User: The target is a ChsH2 rubredoxin-like zinc ribbon domain-containing protein from Actinomycetes, possibly just one domain of it. Where does this 91-residue minibinder sit on it?

Target: MSVTVQNCRTCGGRWFPARLMCPRCGSADLAPVGVERGVVEQLTHLGDVVIASVACDPEPLLVARLHGPVEPGDVVELTDDPGASGRPVAFVPPISLPREELS

Starting binder: NLKKRLREFIEMMIEIVVKEVKKEGGSETLAESMWMLMLRLIKKAKAKVGPEVSKVVKEMMKLFDKEVVKFAFTKGQKKLLKKILKKLKNN

This is the structural model for those sequences.
Amino acid sequence: MSVTVQNCRTCGGRWFPARLMCPRCGSADLAPVGVERGVVEQLTHLGDVVIASVACDPEPLLVARLHGPVEPGDVVELTDDPGASGRPVAFVPPISLPREELS
Amino acid sequence: NLKKRLREFIEMMIEIVVKEVKKEGGSETLAESMWMLMLRLIKKAKAKVGPEVSKVVKEMMKLFDKEVVKFAFTKGQKKLLKKILKKLKNN
Repeated sequence: MSVTVQNCRTCGGRWFPARLMCPRCGSADLAPVGVERGVVEQLTHLGDVVIASVACDPEPLLVARLHGPVEPGDVVELTDDPGASGRPVAFVPPISLPREELS
Repeated sequence: NLKKRLREFIEMMIEIVVKEVKKEGGSETLAESMWMLMLRLIKKAKAKVGPEVSKVVKEMMKLFDKEVVKFAFTKGQKKLLKKILKKLKNN
């Protein structure tokens, strides 16, 4: 599962949500790219929901609703919200082994 | 108490963002994105000029063009964001 973002083939910018023209250079030469995860940059509460800006590598910066206990700097997985078409959702990846290497 | 006044300003700002987006027929998702931009501006402005609301708002306006390009807002949405910033400056 992933979030589809757009890559501008003219300037290299990446964007979410989809636009007809690149917000940076105005080119219509935009191609879909899947993004599976990113790093939480900033988060805040808006009523009962948590909203985050998520920095993807190399781009884009996108805004998502956040599920689970995370802090800035944490890696999160990205998907579309099935209840709100086109809305990115970020969540803590499932862990089958808590550490990457045994200590 | 400058920290208390800035906190109260942030609360007022969110109410204005939500209200103005709803008035223009915008979605919850748009309001969330605009709010995240505003919080990003406040954080950068506060770090540069300290927590005084009038100084923070002036610095947010200076940072706007540099920061807004990191989001995929339309021309009309950028215009709405500038309108909101003007309302915040005058209050």

Model: It lies across target strands that include E41 to L46, I51 to S53, L61, V63 and R65, and reaches the loop holding F16, P17 and R19. All structures and outcomes here come from computation, with nothing measured experimentally.

User: Binder T29, in helix 2, hydrogen-bonds to target R87. What does T29F do?

Model: This candidate ranks far below the start. It has no reliable placement on the target, so contacts cannot explain why phenylalanine fares poorly in this sequence.

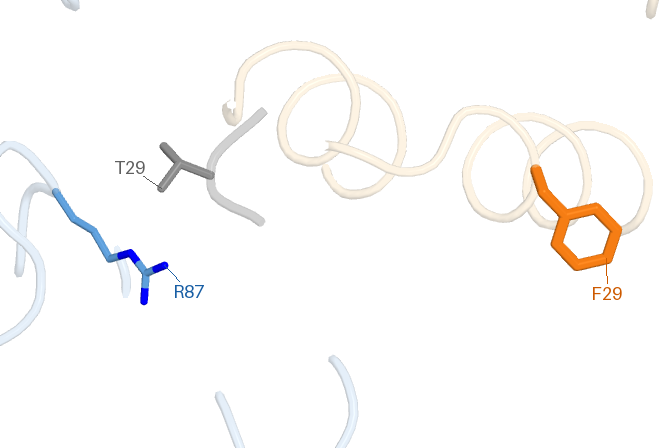
T29F overlaid on the starting pose near target R87, with the old side chain gray, the new one orange and target residues blue. Only one of the repeated predictions is pictured each time, with dashes for its possible hydrogen bonds; only those that persist from model to model count as bonds in the text.

User: Binder L39, also in helix 2, rests against target T44. How about L39Q?

Model: Binding is predicted to weaken greatly. The pose is uncertain, but a polar amide may be a poor substitute for leucine against the threonine's methyl group.

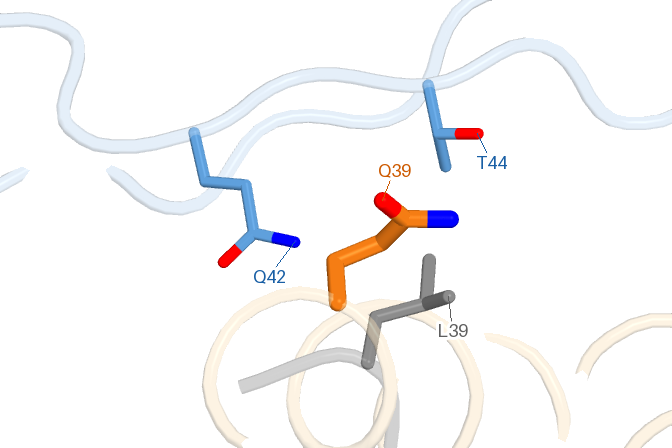
L39Q overlaid on the starting pose, with target Q42 and T44.

User: In helix 3, binder V69 just grazes target W15. What happens with V69Y?

Model: It ranks far lower, with no dependable pose. Perhaps the much larger ring does not fit there.

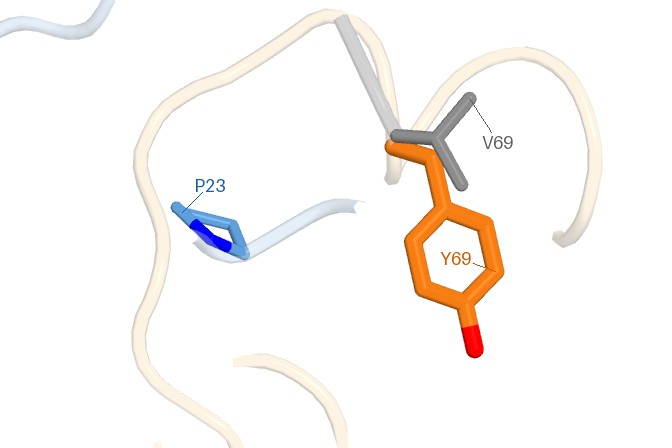
V69Y overlaid on the starting pose, near target P23.

User: Binder M36, in helix 2, nestles among target Q42, I51, A52, S53 and V63. And M36L?

Model: The ranking drops steeply, and the binder's placement becomes unclear. Leucine is also hydrophobic, so shape is the likely issue: its branched chain may not settle where flexible methionine does.

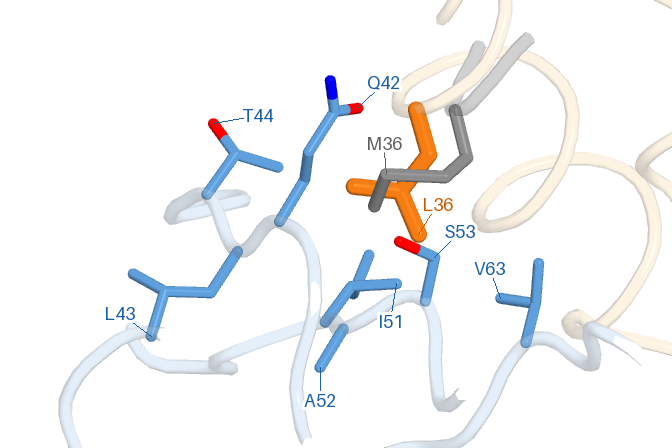
M36L among target Q42, L43, T44, I51, A52, S53 and V63.

User: Binder I14, in helix 1, leans on target L46. What about I14K?

Model: It ranks higher and becomes the running best. K14 keeps the L46 contact and adds a hydrogen bond to the backbone of target H45, while binder V18 now meets L46 too. Lysine probably suits this strand because its carbon chain packs while its amine reaches a backbone carbonyl.

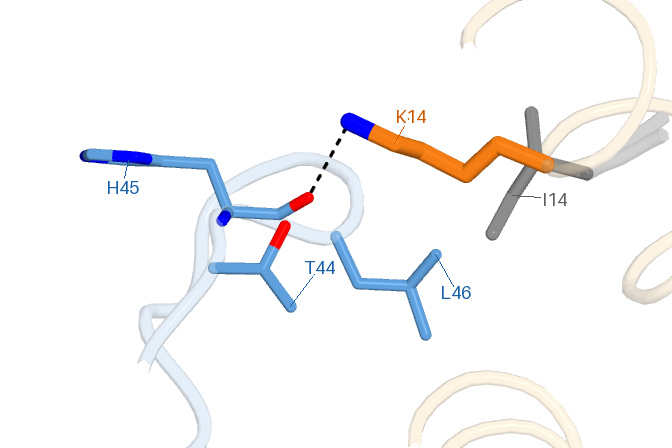
I14K beside target T44, H45 and L46.

User: With K14 in place, binder Q77 in helix 4 hydrogen-bonds to target R19. How does Q77Y fare?

Model: Much weaker binding is predicted. No trustworthy pose emerges, though losing the amide that pairs with R19 is a possible cause.

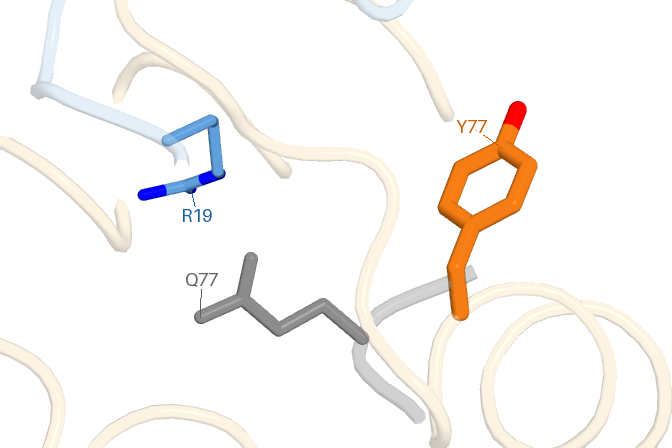
Q77Y overlaid on the running best's pose, near target R19.

User: In the running best, binder T29 only brushes target R87. What does T29F do here?

Model: This time it ranks higher, and it is carried forward with K14. F29 lies against target F16, P17 and V63, a hydrophobic patch that plausibly suits a ring, and binder W35 gains packing against target T44. Only I14K separates this candidate from the earlier T29F, so the predicted effect depends on the surrounding sequence.

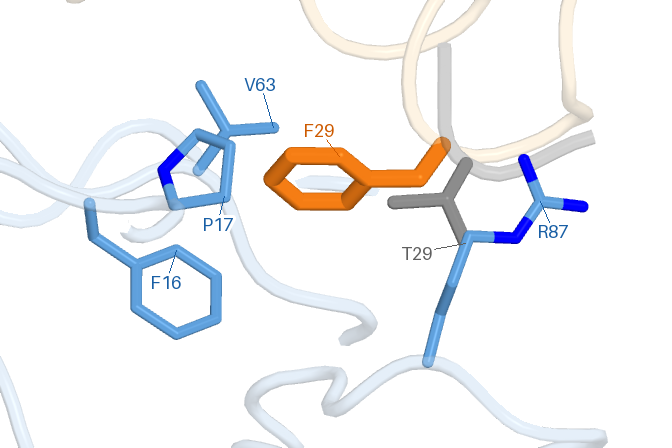
T29F with target F16, P17, V63 and R87.

User: Binder F73, in a loop, makes glancing contact with target R19. What about F73R?

Model: It falls far below the running best. The pose is unresolved, so repulsion between the new arginine and R19 is only a guess.

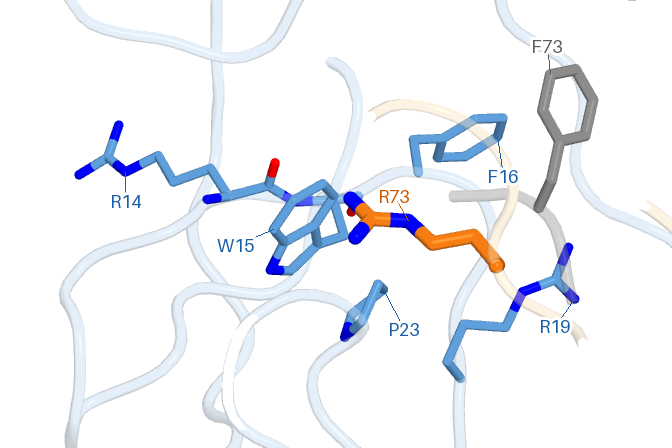
F73R overlaid on the running best's pose, with target W15, F16 and R19.

User: In that loop, binder A72 touches target W15 and makes a backbone hydrogen bond to target R19. And A72E?

Model: This change is predicted to weaken binding sharply. E72 loses both interactions and merely skims R19. Binder F29 gains contact with target R87, but binder E32 stops packing against target R65. A long, charged side chain probably keeps the loop from seating closely.

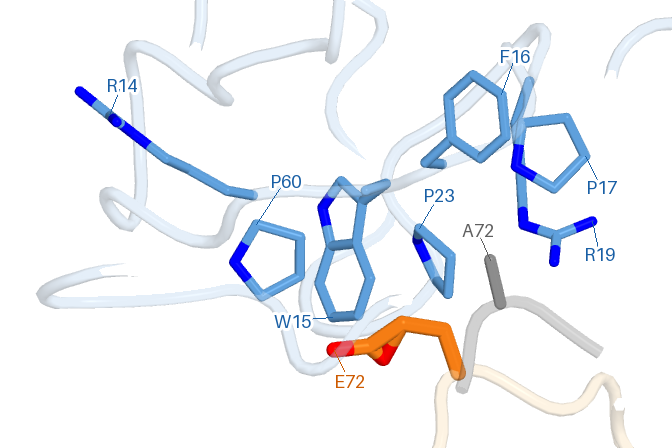
A72E near target W15, F16, P17 and R19.

User: Binder E32, in helix 2, contacts target L46, I51 and R65, forming a salt bridge with R65. What does E32Q do?

Model: It ranks far lower and cannot be placed reliably. Glutamine is similar in size but neutral, which suggests that the negative charge matters.

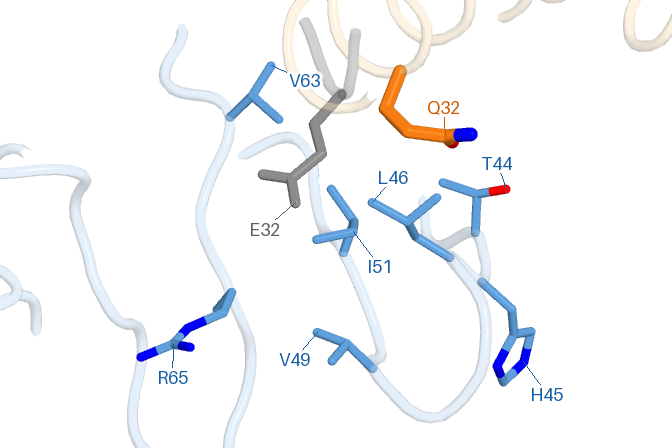
E32Q with target L46, V49, I51, V63 and R65.

User: Binder K14 hydrogen-bonds to the target's H45 backbone and lies along L46. How about K14T?

Model: Predicted binding weakens greatly. T14 loses the hydrogen bond and hardly reaches L46. Binder E32, W35 and L39 also lose interactions with target L46, T44 and Q42, respectively. Threonine seems too short to hold this edge of the interface.

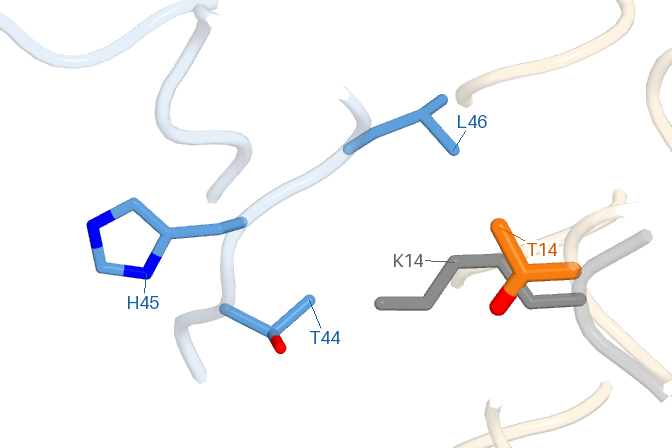
K14T beside target T44, H45 and L46.

User: Binder M36 still sits among target Q42, I51, A52, S53 and V63. What does M36Y do?

Model: This candidate ranks far lower, so methionine stays. The pose is too uncertain to give new contacts, but a rigid ring tipped with a polar hydroxyl may be hard to accommodate against these strands.

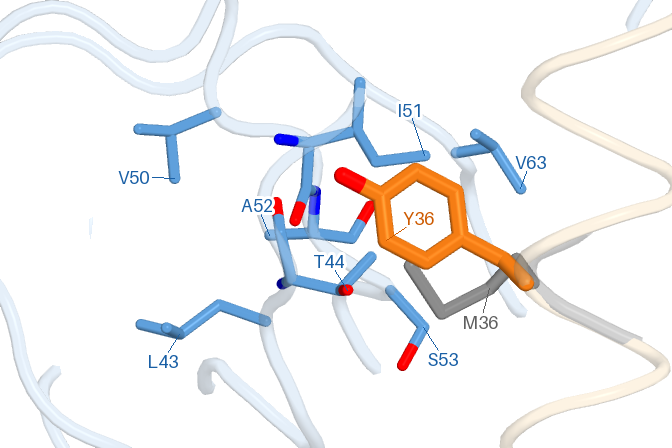
M36Y overlaid on the running best's pose, with target I51, A52, S53 and V63.

User: Binder F29 covers target F16, P17 and V63. What happens with F29D?

Model: The ranking is essentially unchanged, and the running best keeps F29. D29 gives up the hydrophobic patch but sits against target R87 and forms a salt bridge with it, which apparently compensates.

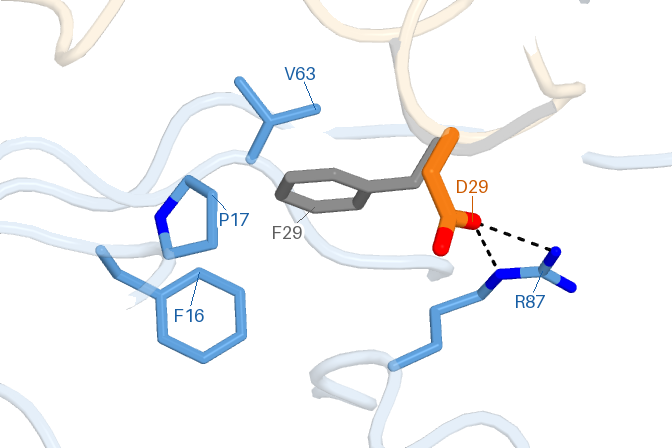
F29D with target F16, P17, V63 and R87.

User: Binder W35, in helix 2, hydrogen-bonds to target T44 and lies against both T44 and L46. How does W35V fare?

Model: It is predicted to strengthen binding, and V35 joins K14 and F29 in the running best. Valine gives up target T44, keeps L46 and adds I51. Binder K14 now touches and hydrogen-bonds to T44, and binder K43 reaches target Q42, although binder E32 loses its contact with L46. The smaller side chain may fit the two aliphatic target residues well while leaving room for K14 to take over at T44.

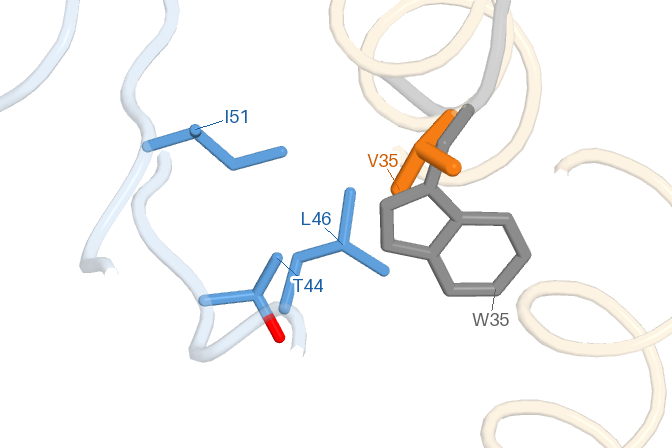
W35V beside target T44, L46 and I51.

User: Binder A72 still has its contact with target W15 and its backbone hydrogen bond to R19. What about A72G?

Model: It ranks about level with the running best, which retains alanine. G72 loses the W15 contact but keeps the bond to R19, and a backbone hydrogen bond appears between binder R40 and target Q42. Taken with A72E, this suggests that staying small and preserving the bond to R19 matter more than alanine's methyl group.

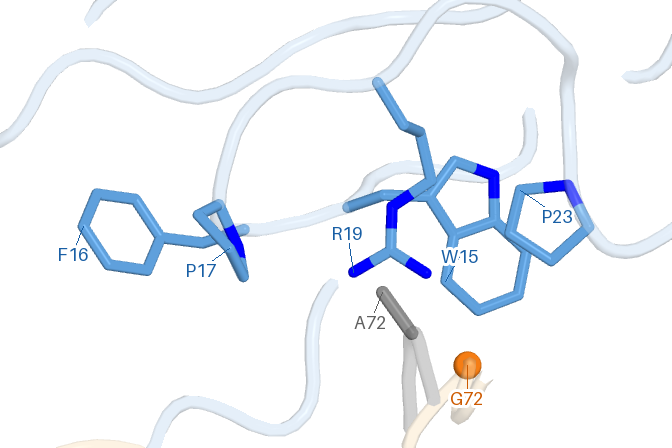
A72G near target W15, F16, P17 and R19.

User: With V35 beside it, binder M36 contacts the same target residues, Q42, I51, A52, S53 and V63. And M36F?

Model: Binding is predicted to weaken, so the change is not kept. F36 holds all of those contacts and adds target L43 and T44, but binder K43 loses target Q42 and binder F71 loses target V63. The stiff ring probably gains its own contacts at the cost of the fit around it.

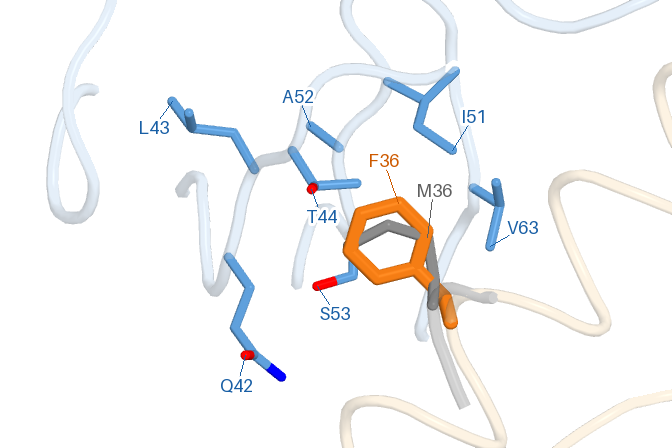
M36F among target Q42, L43, T44, I51, A52, S53 and V63.

User: Which candidate is best overall?

Model: The one combining I14K, T29F and W35V. It ranks far above the start, and its interface is predicted with confidence.

Final binder: NLKKRLREFIEMMKEIVVKEVKKEGGSEFLAESMVMLMLRLIKKAKAKVGPEVSKVVKEMMKLFDKEVVKFAFTKGQKKLLKKILKKLKNN

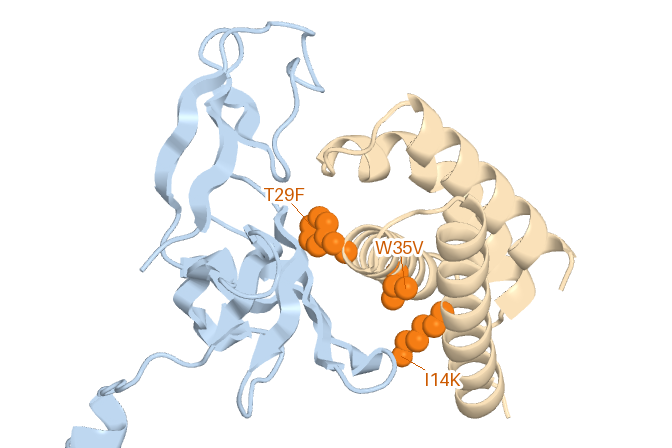
The whole final complex, with the target pale blue, the binder pale orange and the side chains changed by I14K, T29F and W35V as orange spheres.

User: What does this target want from a binder?

Model: The predictions favor an interface carried by binder helix 2, with a hydrophobic center: flexible methionine at 36 against target I51 to S53 and V63, compact valine at 35 against target L46 and I51, and leucine at 39 against target T44. Salt bridges flank it, from binder E28 and E32 to target R65 and R87, and from binder R40 to target E41.

At binder position 14, they favor a long lysine that lies along target L46 and hydrogen-bonds to T44 and the H45 backbone. With that lysine present, position 29 can take either phenylalanine for the target's F16, P17 and V63 patch or aspartate for its R87. Binder position 72 does best small, with its backbone bonded to target R19.

The predictions disfavor leucine or aromatic rings at binder position 36, glutamine at 32 or 39, threonine at 14, glutamate at 72, arginine at 73, and tyrosine at 69 or 77.